# Side-chain swaps in a minibinder against the piccolo C2 domain

The target is the C2 domain of the rat protein piccolo: VMGEIKLALKKEMKTDGEQLIVEILQCRNITYKFKSPDHLPDLYVKLYVINISTQKKVIKKKTRVCRHDREPSFNETFRFSLSPAGHSLQILLFSNGGKFMKKTLIGEACIWLDKVDLRKRIVNWH

The starting design is a helical minibinder of 90 residues: QEYPMTRKDRRDLRQFQRQNRQMFRRIKRKYPNDPREAWRIALDQLRENYEDLIEDNRDAMPKREWRLYRRVVRREFRKDRRANRKIIFQ

Co-folded model of the target and the binder:
């Protein structure tokens, strides 16, 4: 376990159909070994909504970068016009290493939306 | 004018471009009989990699400086795209 990400998942019914609401709230207890124990990373989250039957990434989004913070509070809300049924949510935590450096994958989680009570919060991390 | 590239910036950029080239070679091997598909997939990933640089560093410098930085990154994307196209289609 490399840490925890607190997120909230909800479904709302609209006149146009269902809407999936994903809140990326905060990370804590990140145990990933950065270059030094005093290092304060620049962290952000990417998320993908994946259609399970086709395996296609139908939506991708990312949070802002939370700088110099090992326990970032993003508090960002993403709304998607799709039915959650038959989809999974992939959550990726990245560290930004510099102006001309590729990002580093810190942790990853996959949530099967069919197995979730969409009125409750889930706290899960890999 | 021009974004002032440090020695470290140029070193990091070379490593970044090396990593992208390795990604293109990996994808080419995965689609040996379909270079157009390999190109489409690898180019999408290349574009995302460069856009990540721009987006992820928006708040790391004053906006005036960031606009100069963005111009450099976009120019380097176009150079890297040209070089990697040769890798796919040779």

The site has two parts. The target's strands present Tyr44, Lys46, Tyr48, Lys60, Lys62 and Asn96, with Val65 and Arg67 in a nearby loop. Another target loop, from Gly98 to Lys103, carries the hydrophobic pair Phe100 and Met101 between lysines. Helix 2 of the binder lies against the strands, while residues from all three helices and the N-terminal loop gather around target Phe100.

All structures and effects on binding described here are computed from a model's assessment of the interface, not measured. Each mutant is compared with its parent, the best design up to that point.

## The hydrophobic loop and the edge of the strands

The first mutant carries Asp12Trp in binder helix 1, where the aspartate rests against target Phe100 and Met101. The swap is predicted to be strongly deleterious, and the starting design remains the parent. The binder can no longer be placed on the target with confidence, so its new contacts are unknown. An indole might seem a good partner for hydrophobic residues, but it is probably too large for this space.

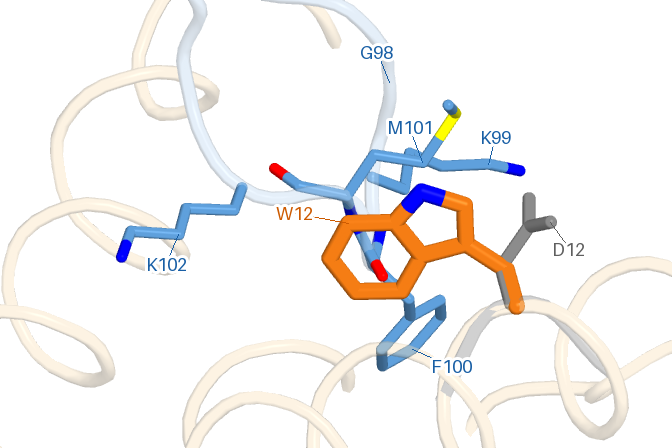
Asp12Trp overlaid on the parent's pose, with the old side chain in gray, the new one in orange and target Gly98 to Lys102 in blue. Throughout, dashed lines are the polar contacts of just the one model drawn; the description keeps to bonds found in a majority of the models.

In helix 2, Glu48Trp replaces a glutamate that forms a salt bridge with target Lys46 and a hydrogen bond with target Tyr48. Predicted binding is essentially unchanged, and the swap is not kept. The tryptophan finds no lasting partner, while binder Leu53 gains contact with target Met101. That packing may offset the lost polar interactions.

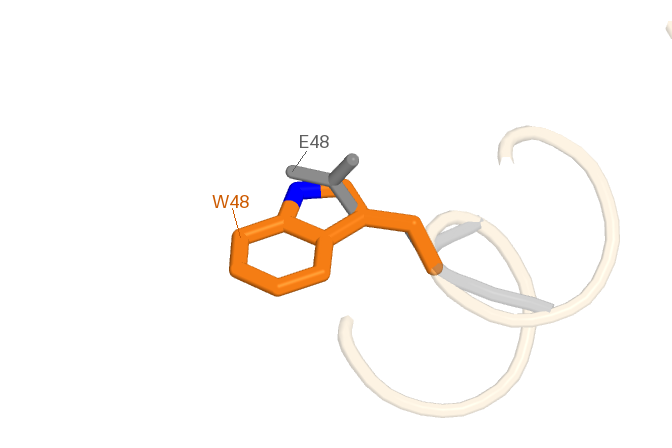
Glu48Trp, with the parent overlaid on the mutant's pose and no target residue near enough to draw.

Asp12Ile puts a branched hydrocarbon in place of the aspartate beside target Phe100 and Met101. It is predicted to be neutral, so the parent stands. Isoleucine touches the same pair. Elsewhere, binder Leu53 meets target Met101, binder Val73 meets target Phe100, and binder Tyr69 moves its hydrogen bond from the backbone of target Lys99 to that of Phe100. The packing seems to rearrange without net gain.

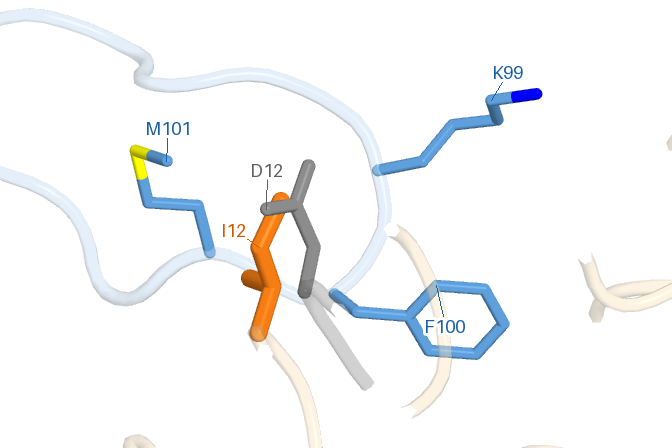
Asp12Ile beside target Lys99, Phe100 and Met101.

Asp12Leu sets leucine, which branches farther from the backbone, at the same contact with target Phe100 and Met101. This mutant is predicted to bind about as tightly as the parent and is set aside. Leucine keeps the aspartate's partners, the changes at binder Leu53 and Tyr69 recur, and binder Asn57 gains a hydrogen bond to the backbone of target Lys99. Taken together, these swaps suggest that size matters more than polarity at position 12.

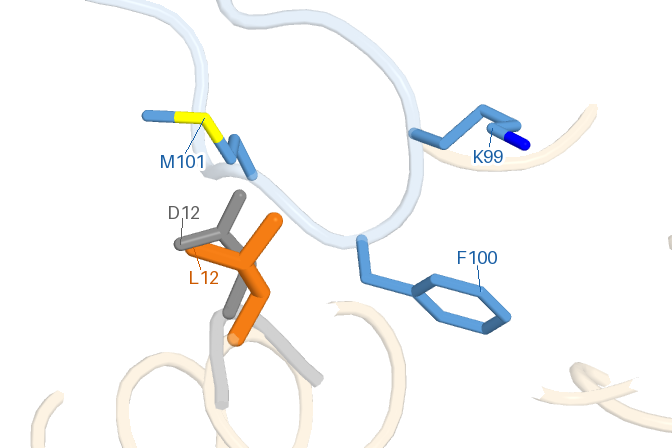
Asp12Leu with target Lys99, Phe100 and Met101.

## Helix 2 over target Tyr44

Asp56Asn removes a charge while preserving shape. The binder's aspartate lies against target Tyr44 and hydrogen-bonds to it, forms a salt bridge with target Lys62, and has backbone hydrogen bonds with target Arg67 and Asn96. Predicted binding is improved, and this mutant becomes the parent.

Asparagine keeps the contacts with target Tyr44 and Arg67, holds Lys62 through a hydrogen bond and adds packing against Val65, although the bond to Asn96 is lost. Farther away, binder Gln19 reaches target Lys102 and binder Asn49 bonds to target Lys103. A neutral amide costs less to withdraw from water than a carboxylate, which may suit a position between an aromatic ring and a valine.

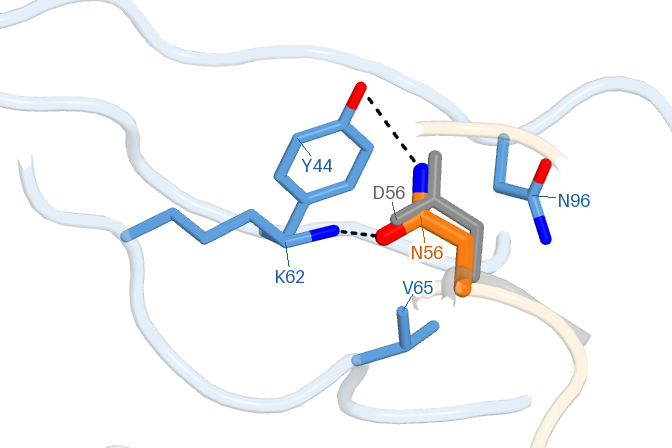
Asp56Asn among target Tyr44, Lys62, Val65 and Asn96.

One helical turn away, Asp52Arg reverses the charge of a binder residue that forms salt bridges with target Lys46 and Lys103. The mutant is predicted to bind far more weakly and is discarded. No reliable arrangement of the complex emerges. A long, positive side chain between these lysines would probably replace attraction with repulsion, and its bulk may add to the cost.

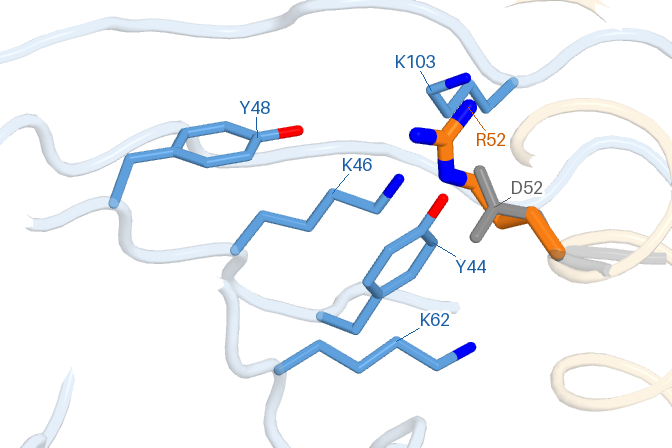
Asp52Arg overlaid on the parent's pose, with target Tyr44, Lys46, Tyr48, Lys62 and Lys103.

## The rim of the interface

Pro4Lys alters the binder's N-terminal loop, where the proline has no persistent contact with the target. The predicted effect is neutral, and proline stays. Lysine finds no partner either, which suggests that this position contributes little even though its neighbours, binder Tyr3 and Met5, touch target Phe100.

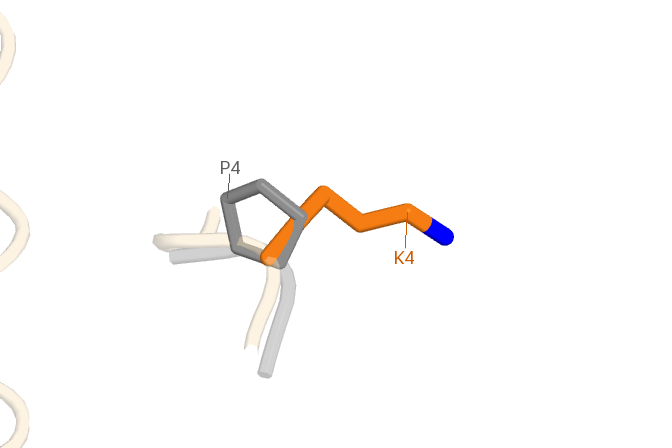
Pro4Lys, with no target residue close enough to be shown.

Glu55Gln neutralizes a helix 2 glutamate that leans against target Lys62. Predicted binding is unchanged, and the parent is retained. Glutamine no longer holds that contact, so the original packing was probably worth little.

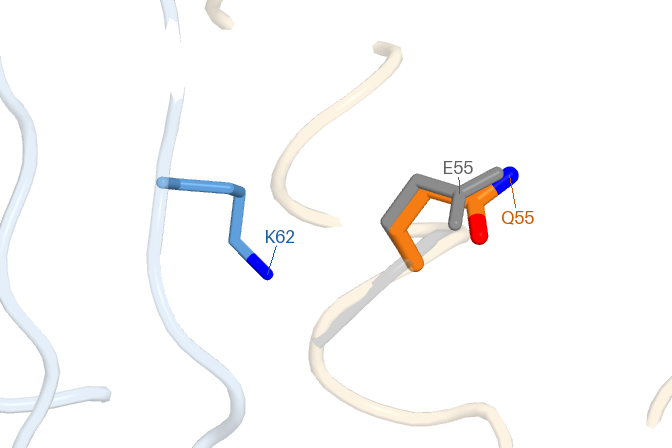
Glu55Gln near target Lys62.

Gln19Glu makes the opposite exchange in helix 1, where the glutamine touches target Lys102. The swap is predicted to be neutral and is not carried forward. Glutamate lies against the same lysine without forming a salt bridge, which may be why the added charge brings no advantage.

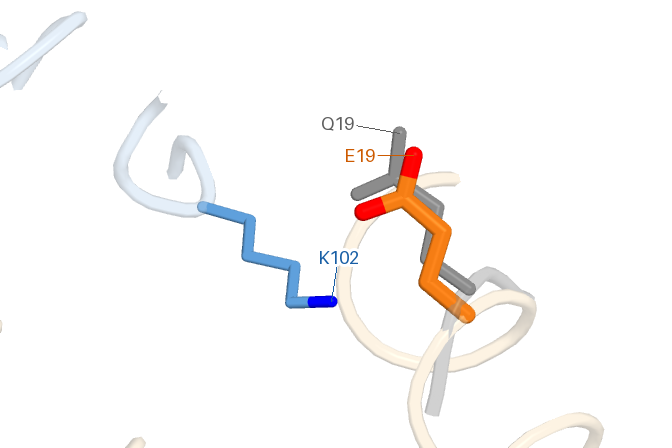
Gln19Glu beside target Lys102.

Glu55Asp shortens the acidic side chain resting on target Lys62 by one methylene group. This is predicted to be beneficial, and the swap joins Asn56 in the parent. Aspartate forms a salt bridge with that lysine, and binder Glu48 gains packing against target Tyr48. Since neither glutamate nor glutamine makes this bridge, the likely advantage is a charge held at a suitable distance on a less flexible side chain.

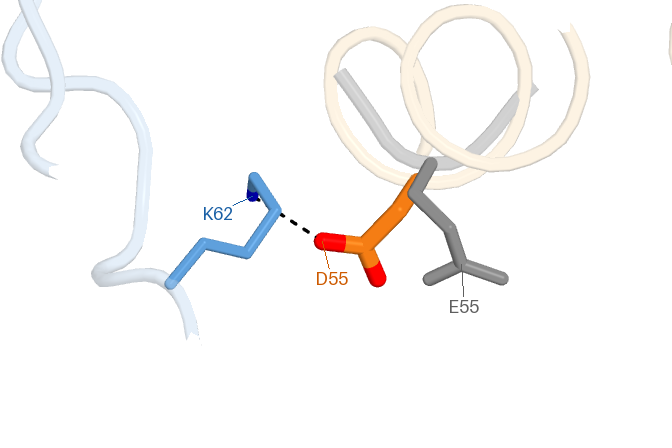
Glu55Asp with target Lys62.

Asp9Glu lengthens a helix 1 acid that, in the present parent, pairs with target Lys99 and touches target Phe100. The mutant is predicted to bind much as the parent does, so aspartate is kept. Both the salt bridge and the packing persist, suggesting that the flexible lysine accommodates either length.

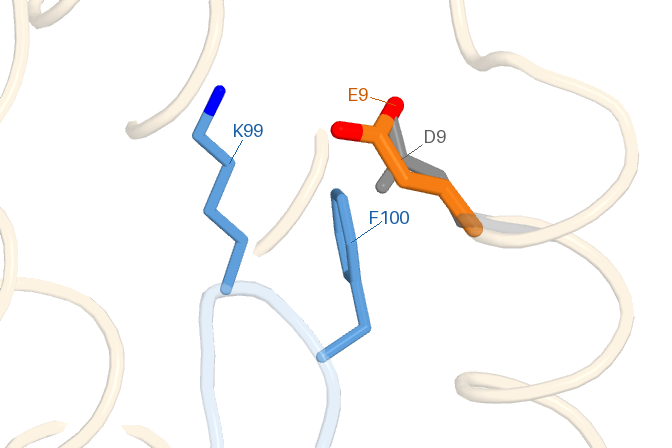
Asp9Glu next to target Lys99 and Phe100.

## Around target Lys60, Lys102 and Met101

Glu48Gln takes the charge from a binder residue that now forms salt bridges with target Lys46 and Lys60, hydrogen-bonds to target Tyr48, and lies against both Tyr48 and Lys60. Predicted binding is reduced, and the glutamate stays.

Glutamine only grazes target Lys60, and the losses spread along helix 2. Binder Asp44 loses its salt bridge to target Lys60, binder Asp52 its bridge to target Lys46, and binder Asn49 its hydrogen bond to target Lys103. The glutamate appears to anchor this network. Tryptophan was tolerated here in the starting design, perhaps because the Lys60 contacts had not yet formed and there was less to lose.

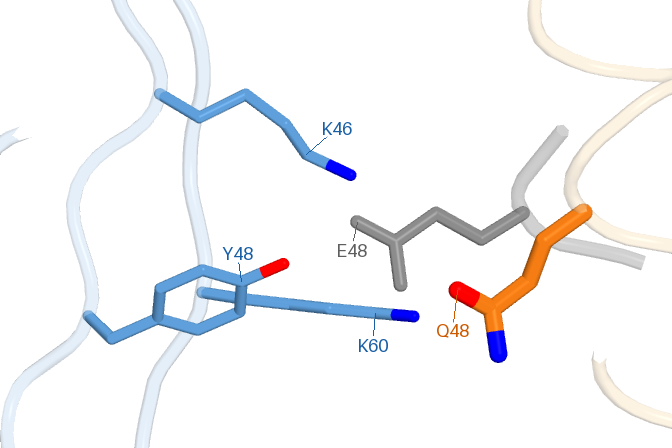
Glu48Gln with target Lys46, Tyr48 and Lys60.

Gln19Glu is next made in the parent that carries Asp55, where the glutamine still rests on target Lys102. Predicted binding is again unchanged, and the swap is left out. The glutamate touches the lysine without pairing with it, so this position seems indifferent to the charge in both backgrounds.

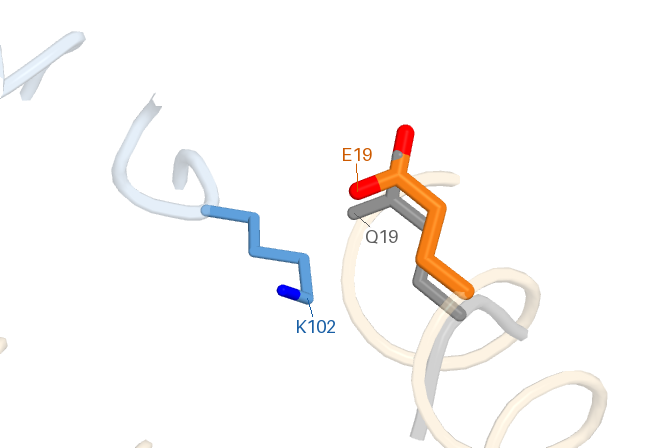
Gln19Glu and target Lys102.

Asn49Asp places a charge on a helix 2 residue that hydrogen-bonds to target Lys103. The mutant is predicted to bind more tightly and becomes the parent. Aspartate forms salt bridges with target Lys102 and Lys103. In addition, binder Asn20 gains a hydrogen bond to target Lys102, and binder Asp52 settles against target Tyr44. A carboxylate of nearly the same shape as the amide probably engages the adjacent lysines without needing extra room.

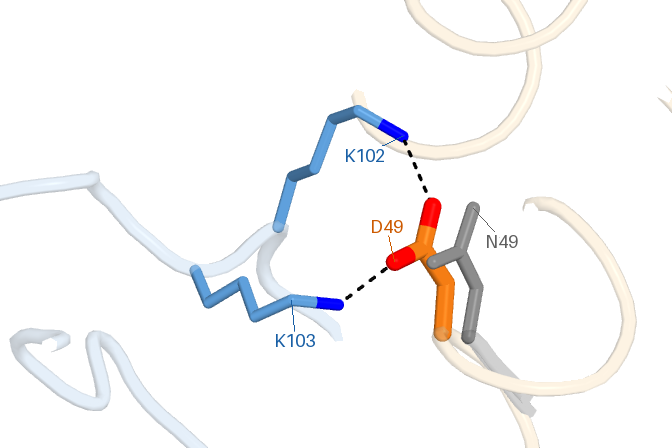
Asn49Asp with target Lys102 and Lys103.

Asp49Tyr exchanges that aspartate, paired with target Lys102 and Lys103, for a large aromatic residue. The swap is predicted to be deleterious and is not adopted. Tyrosine merely rests against target Lys102. Binder Asp52 loses its hydrogen bond to target Tyr44 and its packing against Tyr44 and Lys46, while binder Asn56 regains a hydrogen bond to that tyrosine. The lost charge is a likely cause, and the ring may also disturb the seating of helix 2.

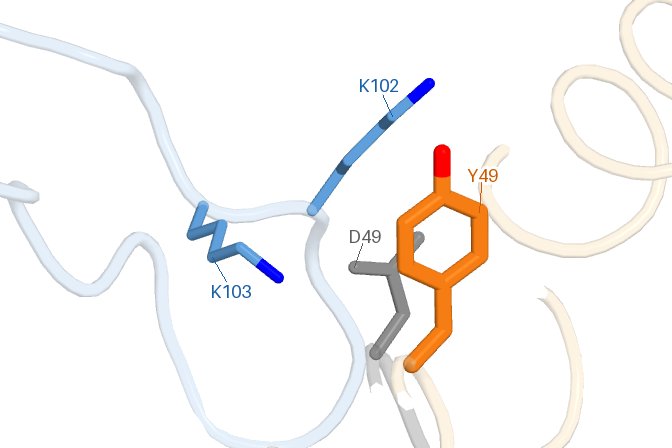
Asp49Tyr beside target Lys102 and Lys103.

Lys8Arg changes a helix 1 lysine that only brushes target Met101. It is predicted to be neutral, leaving the parent in place. Arginine makes no lasting contact, as might be expected at the margin of the site.

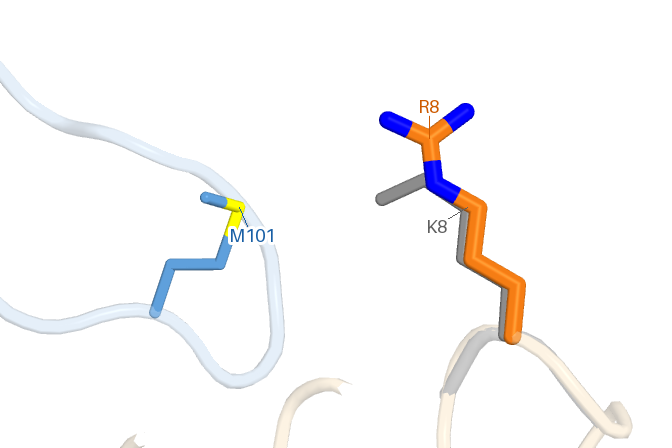
Lys8Arg near target Met101.

## The interface as a whole

The best design combines Asn49Asp, Glu55Asp and Asp56Asn, all in helix 2. Its interface is modelled with confidence, and its predicted binding is greatly improved over that of the starting design.

Its sequence is: QEYPMTRKDRRDLRQFQRQNRQMFRRIKRKYPNDPREAWRIALDQLREDYEDLIDNNRDAMPKREWRLYRRVVRREFRKDRRANRKIIFQ

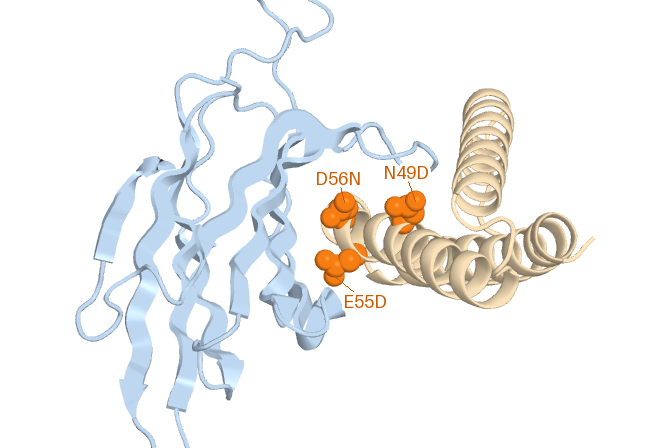
The final complex, with the target in pale blue, the binder in pale orange and the side chains that differ from the start as orange spheres.

The predictions favor a binder that surrounds target Phe100 and offers well-placed acids to the nearby lysines. Binder Tyr3, Met5, Leu13, Phe16, Leu53 and Tyr69 supply the aromatic and aliphatic packing, although none was swapped, so their importance is inferred from contacts alone. Helix 2 supplies most of the charge pairing: glutamate at 48 for target Lys46 and Lys60, aspartate at 49 for Lys102 and Lys103, aspartate at 52 for Lys46 and Lys103, and the short reach of aspartate at 55 for Lys62.

Negative charge is not favored everywhere. Binder position 56 does better with a neutral amide, position 19 gains nothing from an acid, and position 12 accepts aspartate, isoleucine or leucine. The predictions argue against a residue as bulky as tryptophan at 12, arginine at 52, tyrosine at 49, and removing the charge at 48 once its network has formed.